The target is a DUF427 domain-containing protein from Altererythrobacter: MPSEHTAVTMMADAVHNPAEPRHFMKLVPVPGRAAAKLPDGTTLAESENAFFAIEISRDFYPPVVYFPRPDVAVNLLKSDKVTHCPLKGDASYFSVREAGGSVKDMVWAYENPVSGAEALSDLVAFYPDRCVIQLEPA

The starting design is a 63-residue minibinder: NKLKIVEKEIKRLLKKYANFLFEYIALGGKSKKLYKKIKKTEKKIVKKFDEYYEILEEIKKKQ

Structure prediction before any mutation:
Amino acid sequence: MPSEHTAVTMMADAVHNPAEPRHFMKLVPVPGRAAAKLPDGTTLAESENAFFAIEISRDFYPPVVYFPRPDVAVNLLKSDKVTHCPLKGDASYFSVREAGGSVKDMVWAYENPVSGAEALSDLVAFYPDRCVIQLEPA
Amino acid sequence: NKLKIVEKEIKRLLKKYANFLFEYIALGGKSKKLYKKIKKTEKKIVKKFDEYYEILEEIKKKQ
């Protein structure tokens, strides 16, 4: 258990950027079933154990739905693209192959997240301009 | 104490936000009523975070 740092400076159960503590993220369970699908109807992932990633700095970021990696229904092709988030760590990127080609770098994951963000290590997310997120009661 | 009370309220609002967000997306992302509820809840959460960090600043000054 964190001791004095958690008791006076940081909200528990959230991940904070140590250089900018107002910048934080919290995973909140999606209360139902989530699916990510290509526009042609191909299922990329489907889960009753997905999470909203709620991220705030001075204002809200667009919410992201994260899926457990075992609930991904397609083969992910890892690329050389890497980006860095001080809140989460280095993001790995993956492409999805479909009939007639692939959708490049539309999936990301924090496979080795920073300390405190370990809940991300088995999750993936999909770019929303390349797919449709569908939610329904379970 | 005051910090725990504000933290509890932030957690309540985040759960409420997630429920509105779920309903909004599940209905196709077109409900103006749910969009307004989402944006109103976002503003309440930001305001509560401002309170949270003001209280932390006060605690730090007393230490």

The site combines a largely hydrophobic set of target strand residues (Phe24, Phe52, Ile54, Ile56, Leu135) with loops carrying Met10, Met11, Arg22, Asp59 and Phe60. The binder lays two helices against it. Every structure and outcome here comes from prediction, and no affinity has been measured.

What happens with K11R and E42K, one edit on each helix? Computed binding goes down sharply. Arg11 forms a salt bridge with target Asp13 but sits near the like-charged target Lys26. Lys42 removes the old glutamate's repulsion with target Asp59 and hydrogen-bonds to the target backbone. However, binder positions 17, 42, 45 and 46 all let go of target Phe60, and that lost packing may outweigh the polar gains. The starting sequence remains the working design.

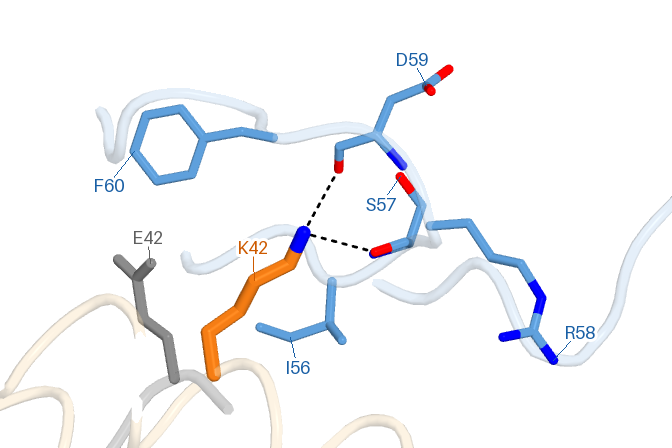
E42K beside target Ser57, Asp59 and Phe60, with the old side chain gray, the new one orange and target residues blue. Dashes in these pictures mark polar contacts in a single prediction; some don't hold up in repeat predictions, and the text doesn't count them.

How about L56G and Q63Y, toward the binder's C-terminus? Predicted binding is about the same, so neither is kept. Glycine gives up the leucine's packing against target Val8, but binder Ile59 picks that residue up, perhaps compensating. Position 63 makes no lasting contact in either form.

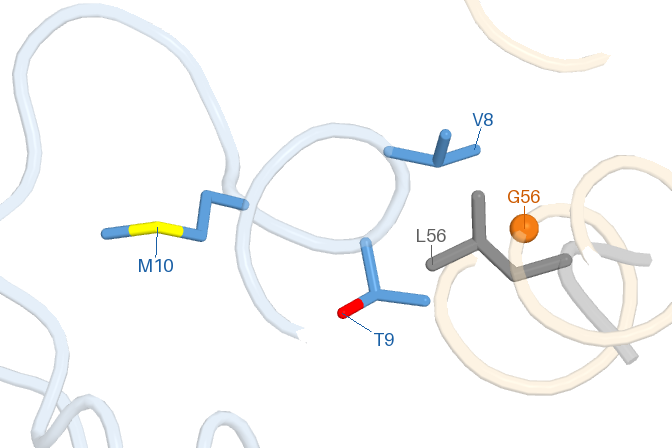
L56G next to target Val8, Thr9 and Met10.

What do N19D and Y53W do? The modelled interface holds level, and the working design stays. Binder position 19 only grazes target Pro31 either way. Trp53 still covers target Pro21 and Arg22, trading the tyrosine's backbone hydrogen bond for contact with target His16. This spot seems to have room for a larger ring.

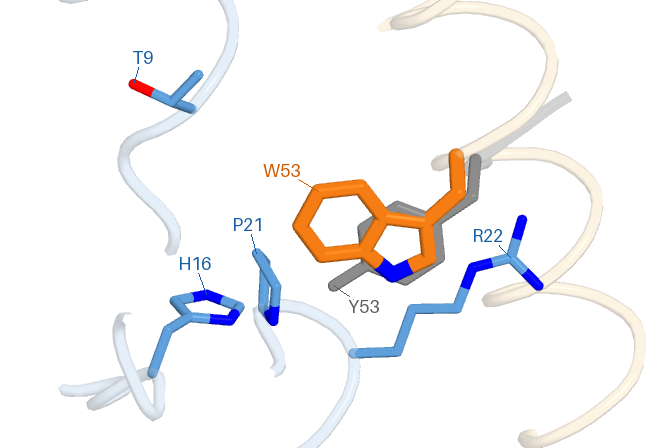
Y53W with target His16, Pro21 and Arg22.

How do E42R and I45W fare on the second helix? The pair comes out far behind in the prediction. Arg42 stays against target Phe60, while Trp45 leaves it for target Phe24, Ile54 and Ile56. Binder Tyr17 and Val46 also lose that ring, and binder Leu14 loses target Ile54. The bulky indole may be displacing its neighbors.

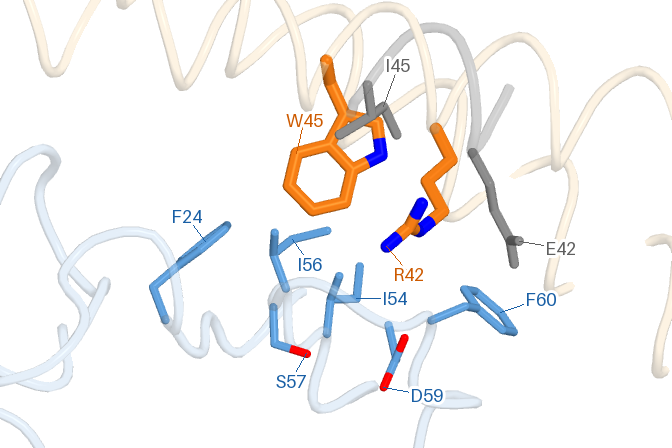
E42R and I45W among target Phe24, Ile54, Ile56 and Phe60.

What follows from L14A, Y17F, F22H and A26G, all on the first helix? Predicted binding is much weaker, with no reliable placement of the binder. Alanine removes most of the leucine that lay on target Lys26 and Ile54, and glycine tends to loosen a helix. Either could matter, but the four edits cannot be separated.

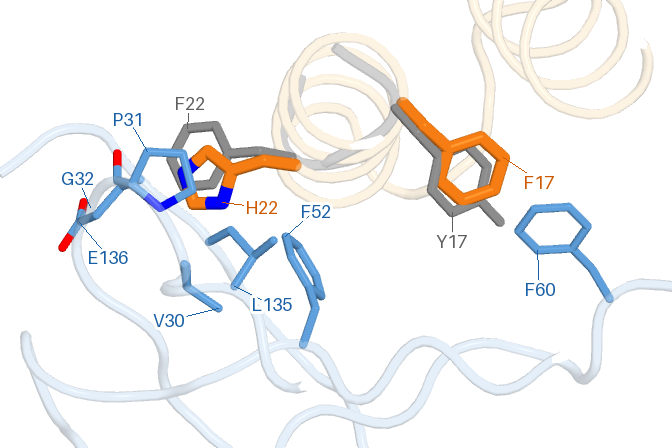
F22H and Y17F near target Pro31, Phe52 and Phe60, with the variant laid onto the earlier design's pose.

Where do F22A and Y52W lead? Computed binding is essentially unchanged, and both are set aside. Binder Phe22 spanned a broad patch from target Val30 to Pro137, of which alanine retains just Pro31 and Phe52. Trp52 loses a backbone hydrogen bond but spreads from target Met10 onto Met11, His16 and Pro21. A gain may be masking a loss, or the large ring at 22 may be dispensable.

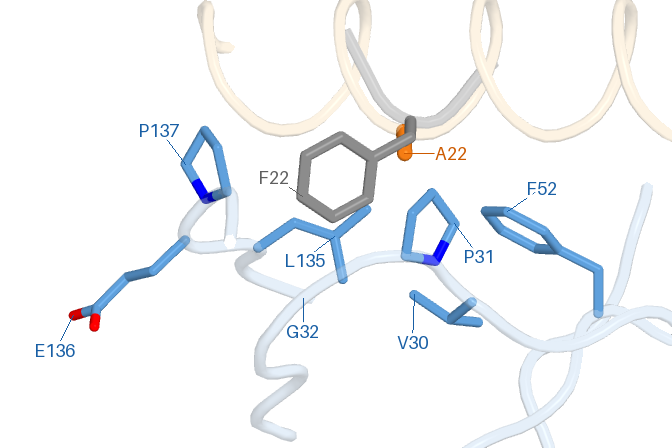
F22A facing target Pro31, Phe52 and Leu135.

What is the effect of I10M, N19D, L21Q and F49M? The modelled interface deteriorates badly, and the binder docks differently. Its Met10 and Met49 land around target Pro63, far from their predecessors' partner, target Met11, while its Asp19 pairs with target Arg22. Binder Leu21 had covered target Phe52 and Pro63, so a polar glutamine there may help unsettle the original arrangement.

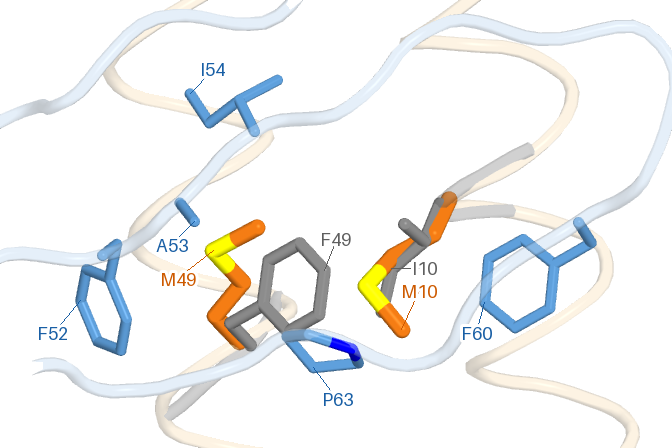
F49M and I10M near target Phe52, Ile54, Phe60 and Pro63, with the old binder laid onto the new pose.

And Y17M with V46N? The modelled interaction gets far weaker. Both original side chains rested on target Phe60. Met17 keeps only target Ile54, the polar Asn46 merely brushes target Ile56 and Ser57, and binder Ile45 also leaves the ring as the pose shifts. Again, uncovering target Phe60 looks costly.

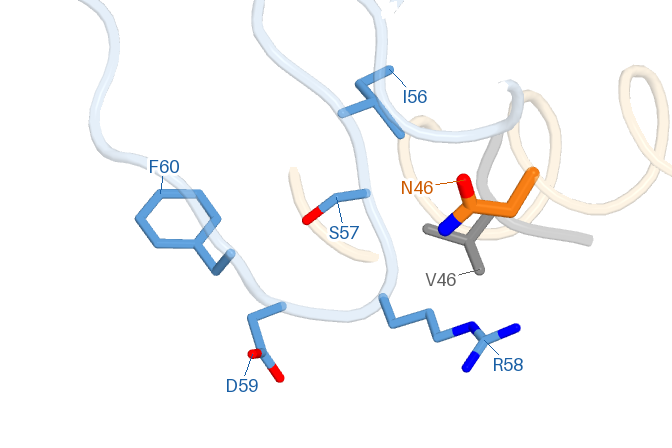
V46N beside target Ile56, Ser57 and Phe60.

What comes of F22L and F49T? Computed binding goes up, and this becomes the working design. Leu22 retains target Pro31, Leu135, Glu136 and Pro137, while Thr49 keeps only target Phe24, releasing Met11 and Ile56. The contacts mostly shrink, so they do not explain the gain, though smaller side chains might let the helices settle more comfortably.

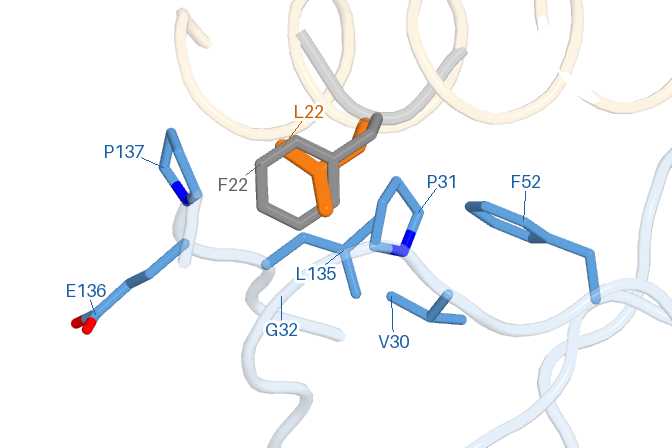
F22L with target Pro31, Phe52, Leu135 and Pro137.

How does the prediction treat E7A, L14D, A18L and Y53H? The variant falls far behind and finds no dependable pose. Binder Leu14 lay on target Lys26, Val28 and Ile54, and burying an aspartate against that mostly greasy surface should be expensive. Leu18 might also crowd target Phe52, which alanine already touched. Both explanations are inferences.

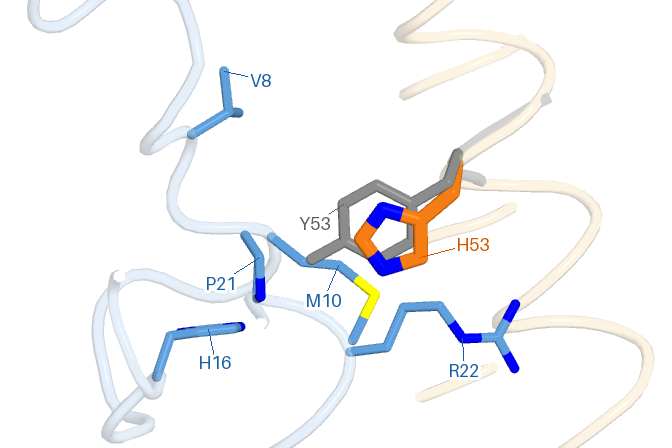
Y53H near target Met10, Pro21 and Arg22, with the variant laid onto the earlier design's pose.

What about L14F, I25L, I45K and Y52F? Predicted binding is much weaker, and the binder's position is again uncertain. Lys45 puts a charge where isoleucine met target Phe60, and Phe14 may fit the strand surface poorly. Smaller, charged and larger replacements for binder Leu14 have now all accompanied a lost pose, though never as lone edits.

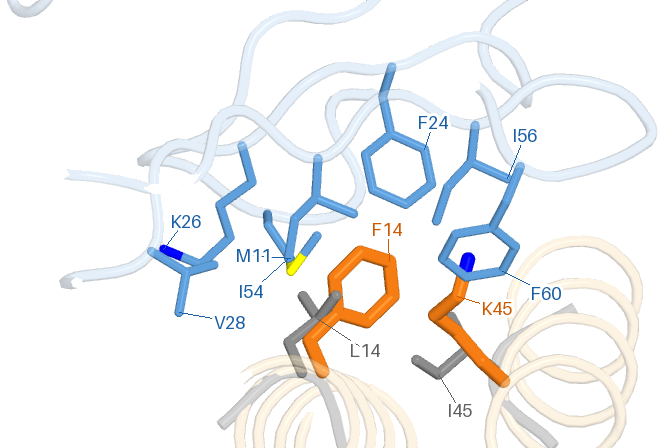
L14F and I45K near target Lys26, Ile54 and Phe60, with the variant laid onto the earlier design's pose.

How do A18Q, E42F, D50A and Y53L play out? Computed binding goes down. Ala50 forfeits the salt bridge to target Arg22, and Leu53 cannot make the tyrosine's hydrogen bond to target Pro21. Phe42 adds packing on target Ile56, and Gln18 moves from target Phe52 to Val28 and Ile54 as the pose shifts. The lost charge pair is one plausible cost.

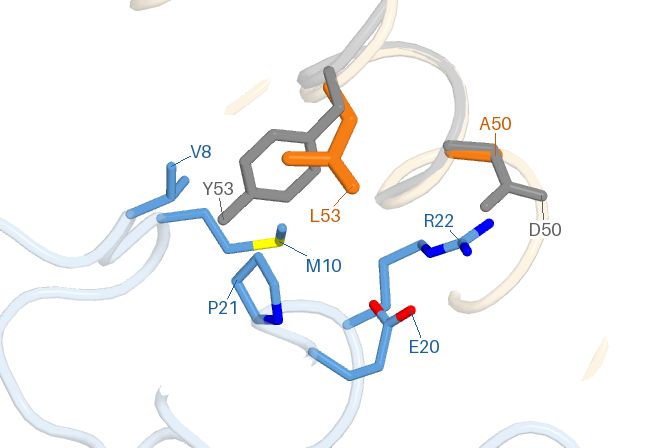
Y53L and D50A by target Met10, Pro21 and Arg22, with the old binder laid onto the new pose.

What do E42Y and I45E bring? The modelled interface deteriorates steeply. Tyr42 hydrogen-bonds to the target backbone at Glu55, Ser57, Asp59 and Tyr61, which looks attractive. But Glu45 leaves target Phe60 and sets a carboxylate against the hydrophobic target Ile56, while binder Ala18 loses target Phe52. The new hydrogen bonds apparently cannot pay for the rest.

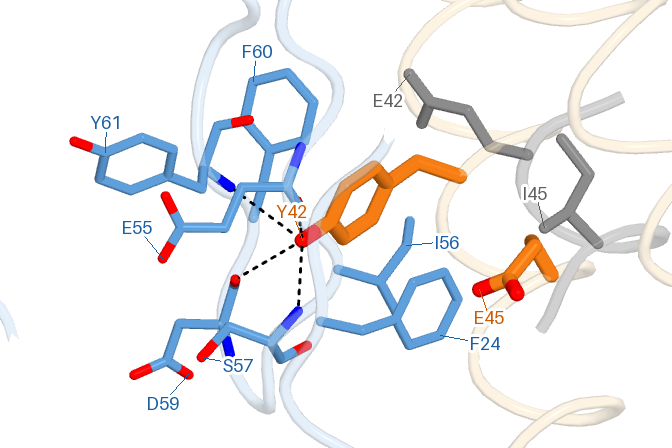
E42Y and I45E with target Ile56, Ser57, Asp59 and Phe60.

What happens with N19H, L21F, E42H and Y53F? Predicted binding is stronger, and all four edits join the working design. In a shifted pose, Phe21 extends from target Phe52 and Pro63 to Val65. His42 sheds the repulsion with target Asp59 and hydrogen-bonds to the backbone of target Ser57 while staying on Phe60. Phe53 loses its hydrogen bond but adds target Val8, and His19 has no steady partner. The gain belongs to the set as a whole.

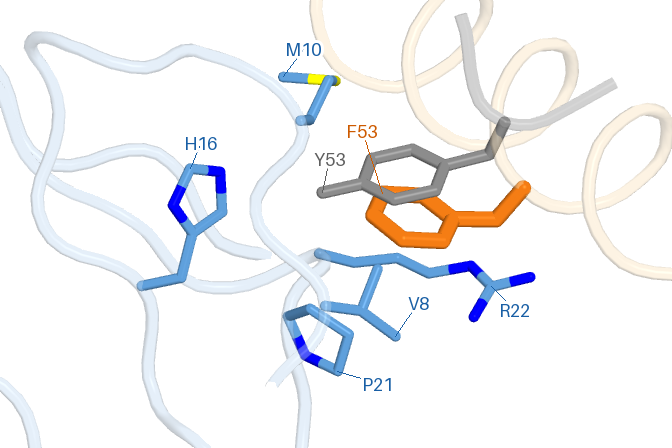
Y53F among target Val8, Met10, Pro21 and Arg22.

How do E7A and L22H fare? The modelled interaction gets stronger, so both are carried forward. Ala7 packs against target Met10, which the glutamate only skimmed. His22 keeps target Pro31 and Phe52, adds Leu135 and Ala138, and hydrogen-bonds to the backbone of Glu136. A ring that can both pack and hydrogen-bond seems suited to this edge. Both edits appeared in earlier variants that lost their pose, which shows how much context matters.

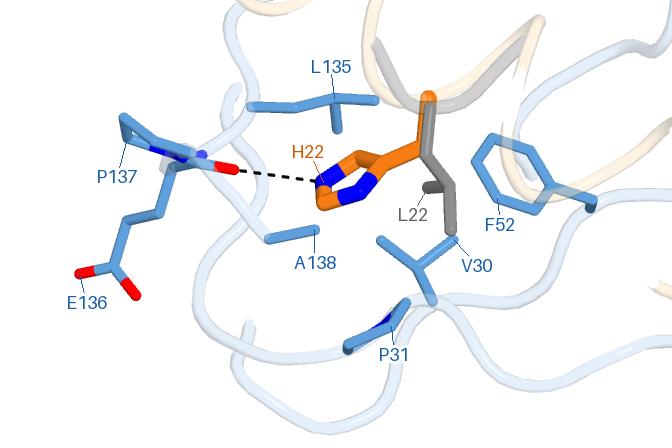
L22H with target Pro31, Phe52, Leu135 and Glu136.

What changes with I25E and I45V? Computed binding stays about level, and the working design stands. Glu25 loses target Ile133 but still lies along Leu135, perhaps with its charge toward solvent. Val45 keeps the isoleucine's contact with target Ile56, so a slightly smaller branched side chain appears sufficient.

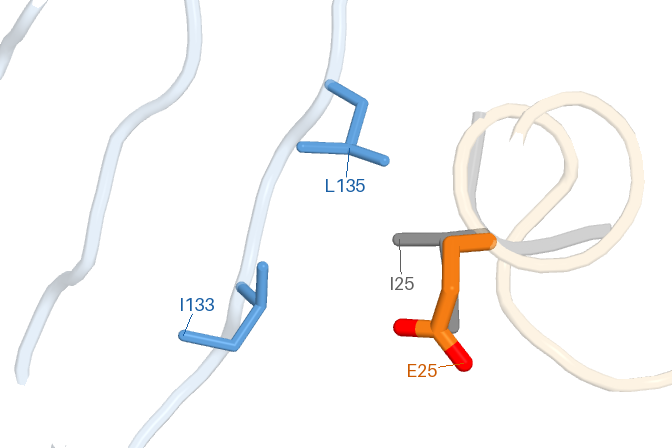
I25E beside target Ile133 and Leu135.

Do Y17F and A26I make a difference? The prediction shows little, and neither is adopted. Phe17 meets the same target Ile54, Phe60 and Pro63 as tyrosine, suggesting that the ring matters more than the hydroxyl. Ile26 reaches past target Leu135 to Glu136 and Pro137, while binder Tyr35 loses target Phe60.

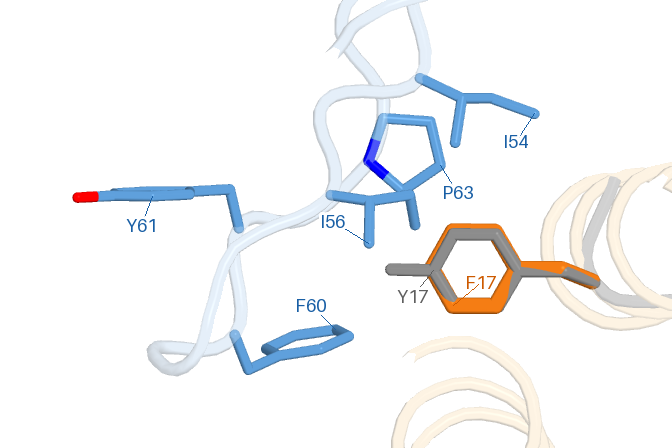
Y17F against target Ile54, Phe60 and Pro63.

Where do I45Y and F53M leave things? They come out far behind in the prediction. Tyr45 keeps target Ile56 and hydrogen-bonds to the backbone of target Thr9, but the pose shifts and binder Ile10 loses target Met10 and Met11. Met53 touches only target Arg22, where phenylalanine also covered Val8, His16 and Pro21. Extra bulk at 45 and the missing ring at 53 could both contribute.

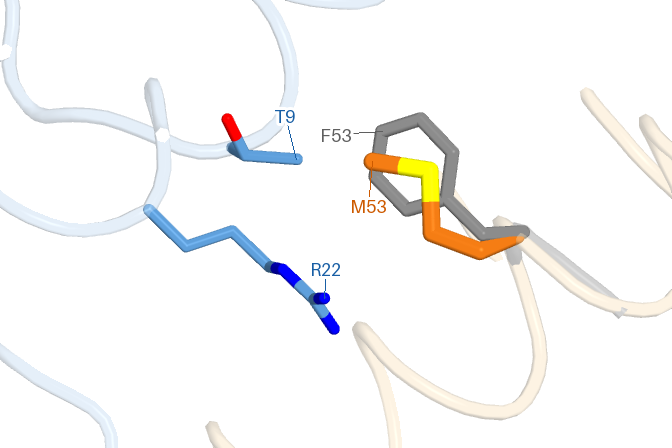
F53M near target Thr9 and Arg22, with the old binder laid onto the new pose.

The best design is the one reached with E7A and L22H: NKLKIVAKEIKRLLKKYAHFFHEYIALGGKSKKLYKKIKKTHKKIVKKTDEYFEILEEIKKKQ

Relative to the start it carries E7A, N19H, L21F, F22H, E42H, F49T and Y53F. Its predicted binding is far stronger, and its interface is modelled with confidence.

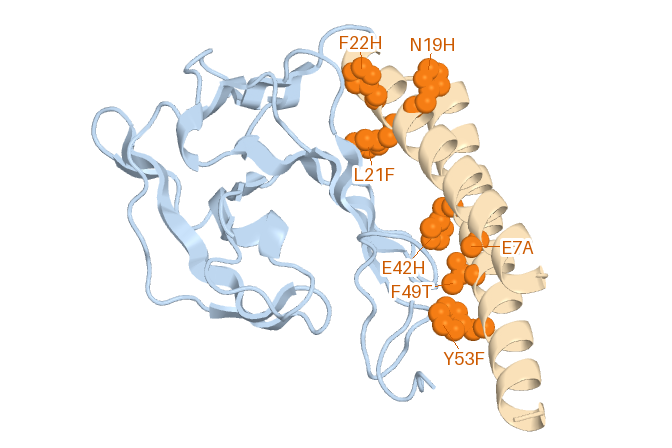
The whole final complex, with the target pale blue, the binder pale orange and side chains that differ from the start as orange spheres.

So what does this target want? Every round combined edits, so each preference is an inference. On the binder's first helix, the predictions favor small or aliphatic side chains at 7 and 10 against target Met10 and Met11, and leucine at 14 against target Met11 and Ile56. They favor aromatic rings at 17 and 21 over target Ile54, Phe60, Phe52 and Pro63, and histidine at 22, where it can reach the backbone of target Glu136.

On the second helix, they favor histidine at 42 beside target Ser57 and Phe60, isoleucine or valine at 45, and a compact threonine at 49 over target Phe24. Aspartate at 50 pairs with target Arg22 and Arg58, and an aromatic ring at 53 covers target Pro21 and Arg22. Binder positions 19, 25, 56 and 63 look more forgiving.

The predictions argue against replacing binder Leu14, putting a bulky or charged side chain at 45, and swapping the ring at 53 for an aliphatic chain. Above all, they disfavor trading away the packing around target Phe60, even for new hydrogen bonds or salt bridges.